# Nanobody variants against a DUF3870 domain-containing protein

Target, a bacterial DUF3870 domain-containing protein: MDKPEDNIILFSGYAKLPTGITASEMYKVIGVVVLIDVEKEIITEADCTLATKLANRHISSALIGCTMKDGPDPLVRLVDQIYQGSAKKAIITALRIIYDKYRSYKDGMTPSALD

Starting nanobody and first reference, numbered sequentially: QVQLQESGGGLVQPGGSLRLSCAASGFTFSYNFMYWVRQAPEKGLEWVSTITGFGFIKYYKDSVKGRFTVSRDNAKNTLYLQMNSLKPEDAAQYYCAKSKYGSGPYRLLNFSEEYRGQGTQVTVSS

Predicted starting complex, target first:
Amino acid sequence: MDKPEDNIILFSGYAKLPTGITASEMYKVIGVVVLIDVEKEIITEADCTLATKLANRHISSALIGCTMKDGPDPLVRLVDQIYQGSAKKAIITALRIIYDKYRSYKDGMTPSALD
Amino acid sequence: QVQLQESGGGLVQPGGSLRLSCAASGFTFSYNFMYWVRQAPEKGLEWVSTITGFGFIKYYKDSVKGRFTVSRDNAKNTLYLQMNSLKPEDAAQYYCAKSKYGSGPYRLLNFSEEYRGQGTQVTVSS
């Protein structure tokens, strides 16, 4: 069965976890992955690489339904509010990477196709 | 009010290096793709480089790839262009630019939708 939704595009962003404890060296990178309906400009699915299912679900569910139209700050403020853990800055950085990729894609810019 | 001010131009020998800066104010810098464009005497504007709002994606005109590096410091509202291995063909007035709406095509093929500074002159003696 072919994938039926051509307007649903995956974007990902990865960023380092804060350092300073021995266990953090085993979890150096946080990933955030979203599916975006690029016509409606809404996140339809989300996932992340936070260590616990609870933290993963909490962040991922909060991102679903968010618009990409208003820039990155609404997403940043949401994460700043709902996640008071050590990975906050990494999650926010990953979201900014996703935003840069999304805007490049939406405006017809891709690194491999542009020159 | 949007303000862009370029600096760092000068005279350099072929093979030399220069680092251009662009101080920005009057808009949310991190929301905006930023552009470098240049104009040689009696020539049209030529797109050189583009950088996304947070700097994770960068684009270059083919003839400068590998020699020029665009970067930005969003904490300082400053755009940079590191120019290495300069050639006489790179001599031009260099401008930093933004589109009116925060983003736009990676190449500024239509310059009617942009703000630019006054520019900084790069001269390469042959």

All structures and binding effects described here are computed, not measured in a laboratory.

## Gly53 to Thr and Phe54 to Leu

Replacing Gly53 with Thr and Phe54 with Leu in CDR2 greatly reduces predicted binding. In the reference, both backbones hydrogen-bond to target Asp100, and the Phe54 ring lies against target Pro72, Arg96, Tyr99 and Asp100. The variant has no reliable modelled position. Threonine may crowd the turn, or leucine may cover too little surface.

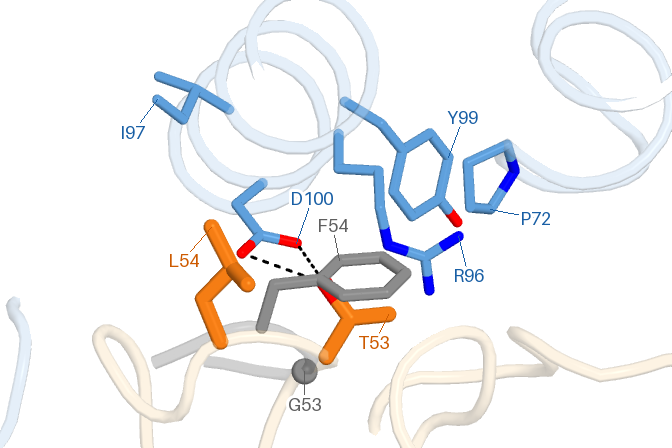
Gly53 to Thr and Phe54 to Leu, with old side chains gray, new ones orange, and target residues, including Tyr99 and Asp100, blue. Dashes in these pictures mark polar contacts in a single prediction; the discussion ignores those that don't recur across predictions.

## Tyr31 to Lys and Tyr59 to Ile

With Tyr31 to Lys in CDR1 and Tyr59 to Ile in CDR2, predicted binding is much weaker. Tyr31 touches target Pro72 and hydrogen-bonds to Asp73, while Tyr59 hydrogen-bonds to target Ser104. An isoleucine side chain cannot make that bond, but the variant's placement is too uncertain to assign a cause.

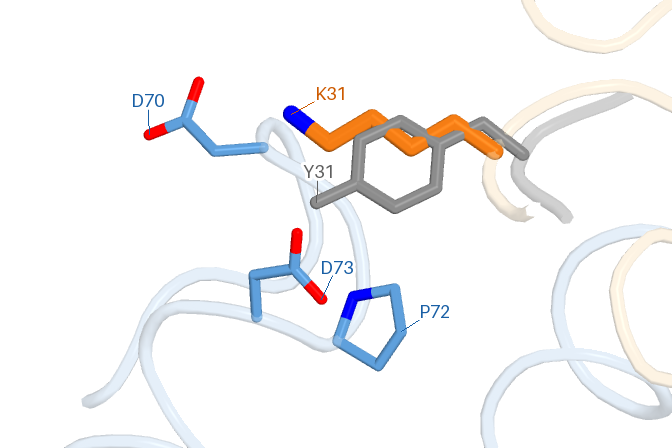
Tyr31 to Lys, near target Asp70, Pro72 and Asp73.

## Phe56 to Met

Phe56 to Met makes the nanobody far less likely to bind, by the model. This CDR2 ring rests on target Arg96, Ile97 and Asp100, and no dependable complex emerges without it. Methionine is also hydrophobic, so this stretch of helix probably needs a flat, rigid partner.

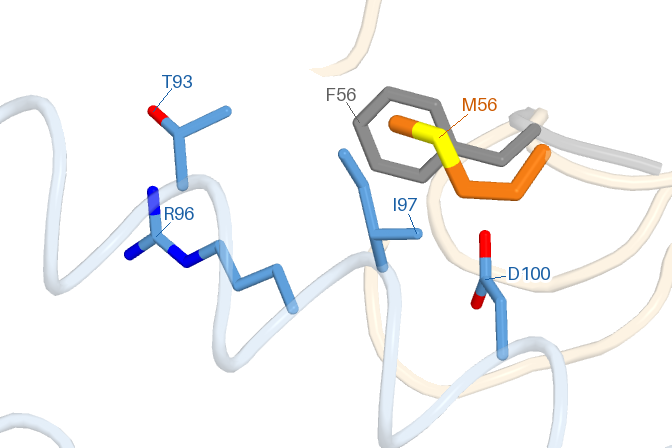
Phe56 to Met, overlaid on the reference pose beside target Arg96, Ile97 and Asp100.

## Gly55 to Asn and Ser103 to Arg

Predicted binding is sharply reduced by Gly55 to Asn in CDR2 with Ser103 to Arg in CDR3. The Gly55 backbone hydrogen-bonds to target Asp100, and the serine to target Arg103 and Asp107. The new contacts are uncertain. Asparagine could strain the turn, or target Arg103 could repel the incoming arginine.

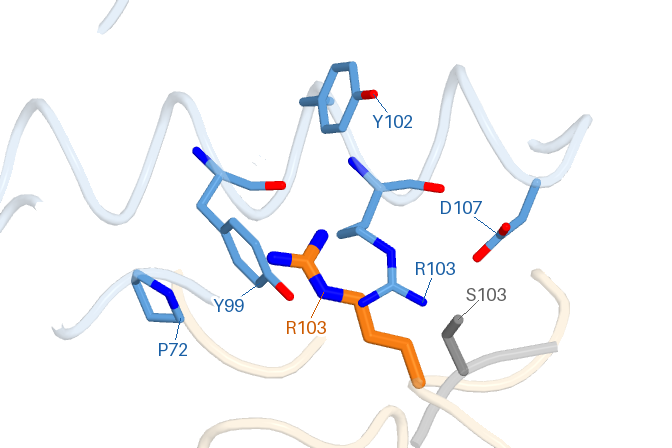
Ser103 to Arg, overlaid on the reference pose near target Arg103 and Asp107.

## Tyr31 to Leu and Phe56 to Tyr

Together, Tyr31 to Leu and Phe56 to Tyr improve predicted binding. Leu31 gives up target Pro72 and Asp73 to lie against Tyr99. Tyr56 keeps the phenylalanine's packing and backbone hydrogen bond, and also reaches target Thr93, plausibly because the hydroxyl lengthens the side chain. Either replacement could supply the gain, and this variant becomes the reference.

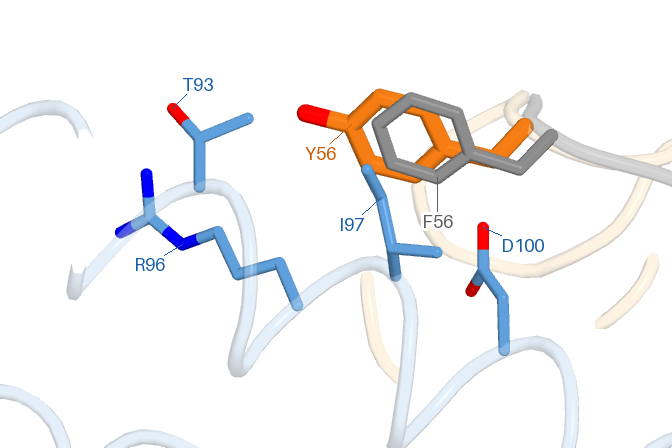
Phe56 to Tyr, with target Thr93, Arg96, Ile97 and Asp100.

## Tyr56 to Lys and Glu113 to Phe

Combining Tyr56 to Lys with Glu113 to Phe gives far weaker predicted binding. The model finds no convincing arrangement. Lysine removes the ring spanning target Thr93 to Asp100 and may bring positive charge too near Arg96. Glu113, in CDR3, has no consistent target contact, though its replacement could act indirectly.

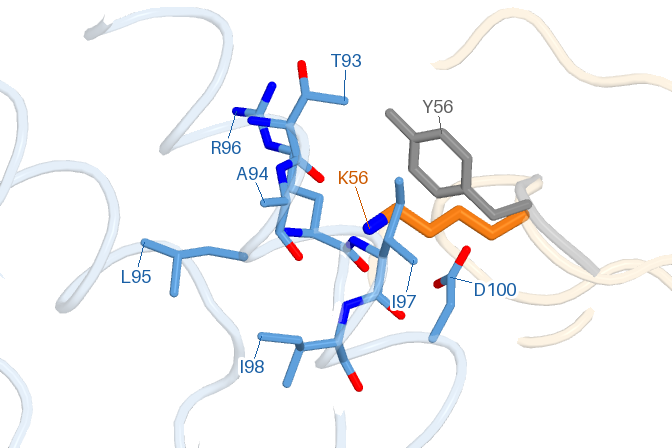
Tyr56 to Lys, overlaid on the reference pose by target Thr93, Arg96 and Ile97.

## Phe54 to Ser

Phe54 to Ser alone greatly reduces predicted binding. A small polar side chain replaces the ring that covers target Pro72, Arg96, Tyr99 and Asp100, and the binding orientation becomes unclear. This suggests that burying that patch anchors CDR2.

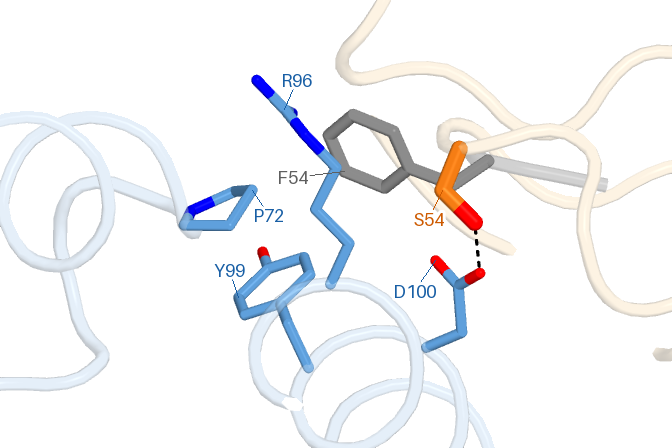
Phe54 to Ser, among target Pro72, Arg96, Tyr99 and Asp100.

## Tyr56 to His

By the model, the Tyr56 to His variant is much less likely to bind. It cannot be placed reliably on the target. Histidine is aromatic but smaller and more polar, so the surface around target Ile97 seems to prefer a six-membered carbon ring.

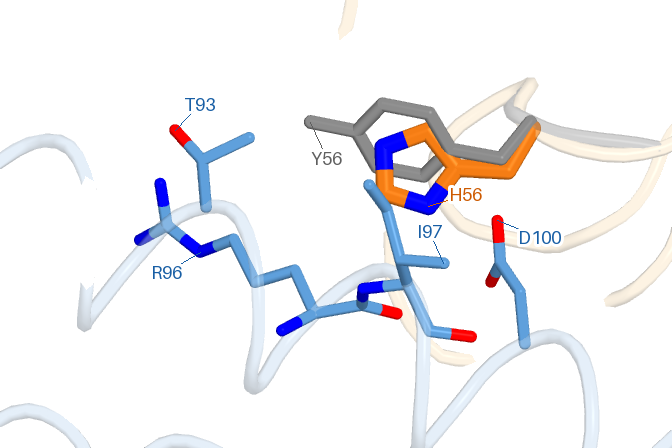
Tyr56 to His, overlaid on the reference pose against target Arg96 and Ile97.

## Phe33 to Thr and Thr52 to Arg

Predicted binding is far weaker with Phe33 to Thr in CDR1 and Thr52 to Arg in CDR2. In the reference, Phe33 leans on target Arg103 and Ser104, while Thr52 touches and hydrogen-bonds to target Asp100. No trustworthy complex results. Threonine may underfill the first site, and arginine, despite a charge that complements Asp100, may overfill the second.

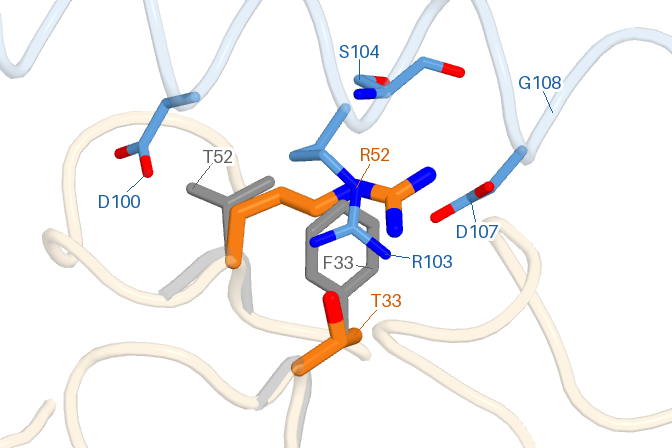
Phe33 to Thr and Thr52 to Arg, overlaid on the reference pose near target Asp100, Arg103 and Ser104.

## Ile57 to Asn and Ser103 to Asn

Replacing both Ile57 and Ser103 with Asn severely reduces predicted binding. Ile57, in CDR2, lies along target Lys101, and Ser103 hydrogen-bonds to target Arg103 and Asp107. The variant's geometry is unresolved, so lost nonpolar packing and misaligned hydrogen bonds are both possible causes.

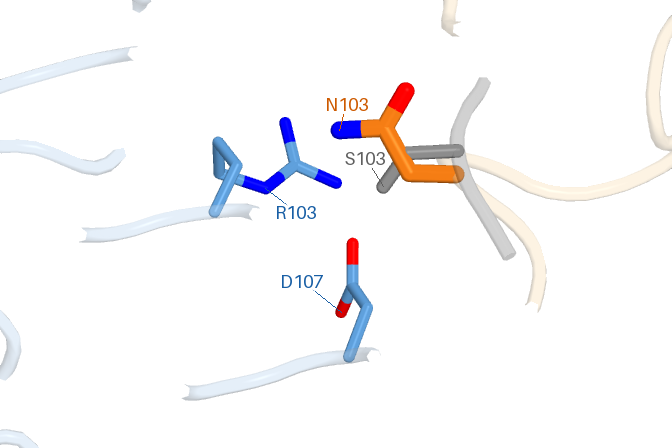
Ser103 to Asn, overlaid on the reference pose beside target Arg103 and Asp107.

## Tyr106 to Gly

Tyr106 to Gly in CDR3 makes predicted binding stronger. The tyrosine only grazes target Gly108, and the glycine only brushes Asp107. However, the nanobody shifts, bringing its Phe33 and Tyr35 against target Met109. Removing a bulky, little-used ring apparently allows better seating. This variant is the new reference.

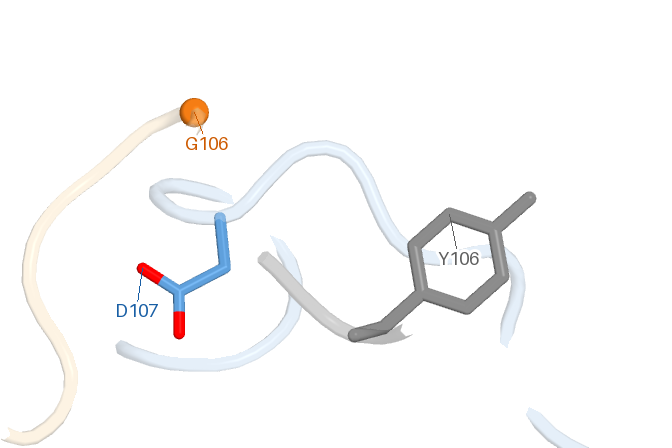
Tyr106 to Gly near target Asp107, with the old binder overlaid on the new pose.

## Phe33 to Leu and Pro105 to Arg

Predicted binding is greatly improved by Phe33 to Leu with Pro105 to Arg. Leu33 retains target Arg103 and Ser104 and exchanges Met109 for Asp107. In CDR3, Pro105 scarcely meets target Lys106 and Asp107, whereas Arg105 forms a backbone-to-backbone hydrogen bond with Asp107. Proline restricts the backbone and lacks an amide hydrogen, so its removal may matter more than the added charge.

Elsewhere, the Leu31 and Gly53 backbones gain hydrogen bonds to target Arg103 and Asp100 respectively, and Ile57 also reaches Asp100. Neither replacement can be credited alone, and both pass into the reference.

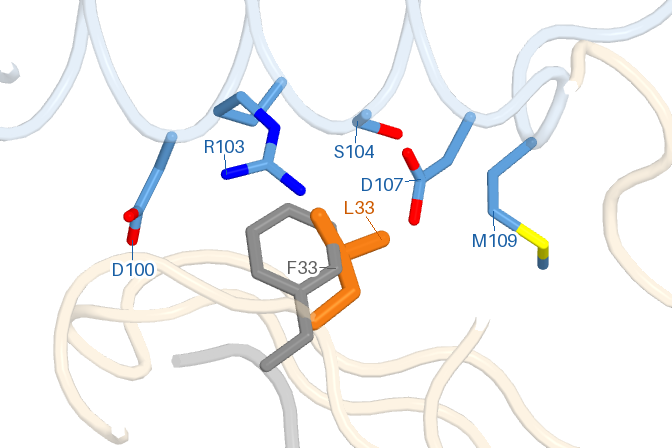
Phe33 to Leu, with target Arg103, Ser104, Asp107 and Met109.

## Gly55 to His

With Gly55 to His, predicted binding is weaker. Histidine keeps the backbone hydrogen bond to target Asp100 and adds contact with Ile97. But binder Gly53 and Phe54 lose, respectively, a hydrogen bond and packing to Asp100, and Leu33 leaves target Asp107. A side chain here seems to disturb the turn more than its new contact repays.

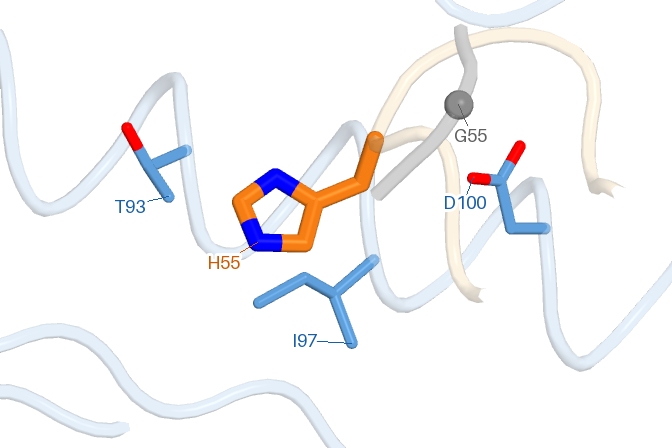
Gly55 to His near target Ile97 and Asp100, with the old binder overlaid on the new pose.

## Leu31 to Gly and Tyr59 to Phe

The variant carrying Leu31 to Gly and Tyr59 to Phe is far less likely to bind, by the model. Leu31 contacts target Gly71, Tyr99 and Arg103, whereas glycine only skims Tyr99. Phe59 keeps target Met109 and adds Pro111 but, lacking the hydroxyl, loses the hydrogen bond to Ser104. Binder Leu33 also parts from target Ser104, and binder Tyr101 from target Glu41. Either replacement may drive this loosening.

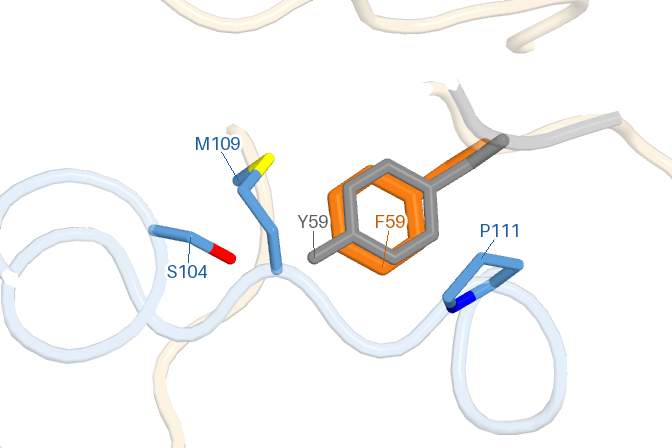
Tyr59 to Phe, beside target Ser104, Met109 and Pro111.

## Tyr35 to Ile

Tyr35 to Ile in CDR1 leaves predicted binding essentially unchanged. The tyrosine hydrogen-bonds to target Asp107 and touches Met109. Isoleucine makes no lasting contact, and binder Arg107 also loses Met109. The contacts do not explain this tolerance. The reference keeps Tyr35.

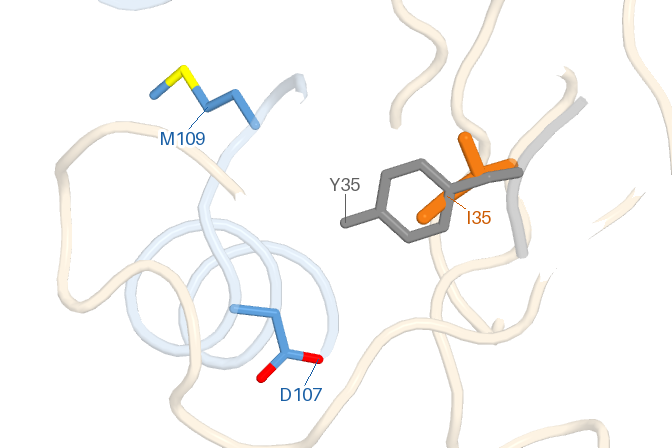
Tyr35 to Ile, near target Asp107 and Met109.

## Leu33 to Val and Tyr56 to Phe

Pairing Leu33 to Val with Tyr56 to Phe makes predicted binding much weaker. The shorter valine loses target Ser104 and hardly reaches Arg103 and Asp107, while Phe56 loses only target Thr93. The nanobody moves: Leu31 gains target Asp70 but loses its hydrogen bond to Arg103, and Tyr101 separates from target Glu41. Since the starting design accommodates Phe56, valine is the likelier cause, though it is not tested alone.

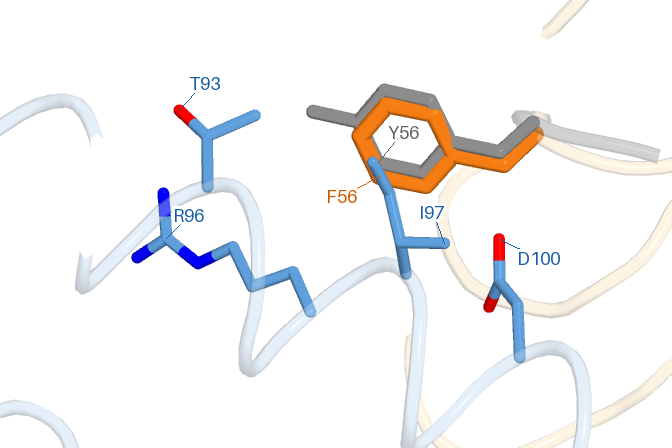
Tyr56 to Phe, with target Thr93, Arg96, Ile97 and Asp100.

## The resulting design

The best design overall carries Tyr31 to Leu, Phe33 to Leu, Phe56 to Tyr, Pro105 to Arg and Tyr106 to Gly. Its predicted binding is far stronger than the starting nanobody's, and its interface is modelled with confidence.

Final sequence: QVQLQESGGGLVQPGGSLRLSCAASGFTFSLNLMYWVRQAPEKGLEWVSTITGFGYIKYYKDSVKGRFTVSRDNAKNTLYLQMNSLKPEDAAQYYCAKSKYGSGRGRLLNFSEEYRGQGTQVTVSS

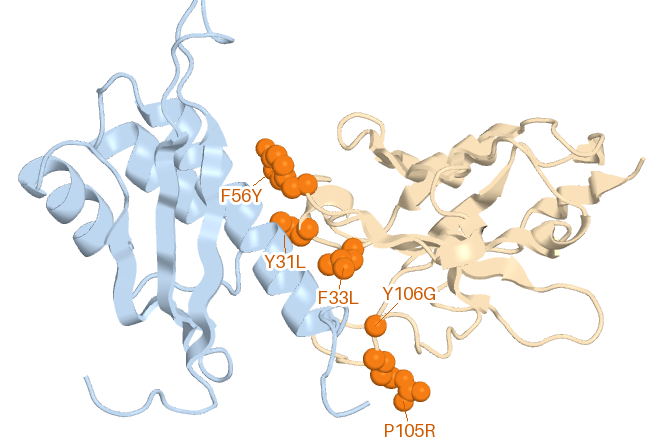
The final complex, with the target pale blue, the binder pale orange and side chains that differ from the start as orange spheres.

## What this target wants from a binder

The predictions favor a CDR2 turn that surrounds target Asp100 with hydrogen bonds, using a compact Thr52 and glycines at 53 and 55. Alongside, they favor large aromatic rings, Phe54 and Tyr56, against the target helix, with nonpolar Ile57 on target Lys101 and Tyr59 hydrogen-bonded to target Ser104.

In CDR1, they favor leucines at 31 and 33, while Tyr35 tolerates isoleucine. In CDR3, they favor Arg105 and Gly106, whose backbones hydrogen-bond to target Asp107. The evidence is clearest at binder positions 35, 54, 55, 56 and 106, as the others change only in pairs.

By the model, the things to avoid are a small polar residue at 54, bulk at 55 or 106, and a flexible chain or small polar ring at 56. Short, branched side chains at 33 probably belong with these.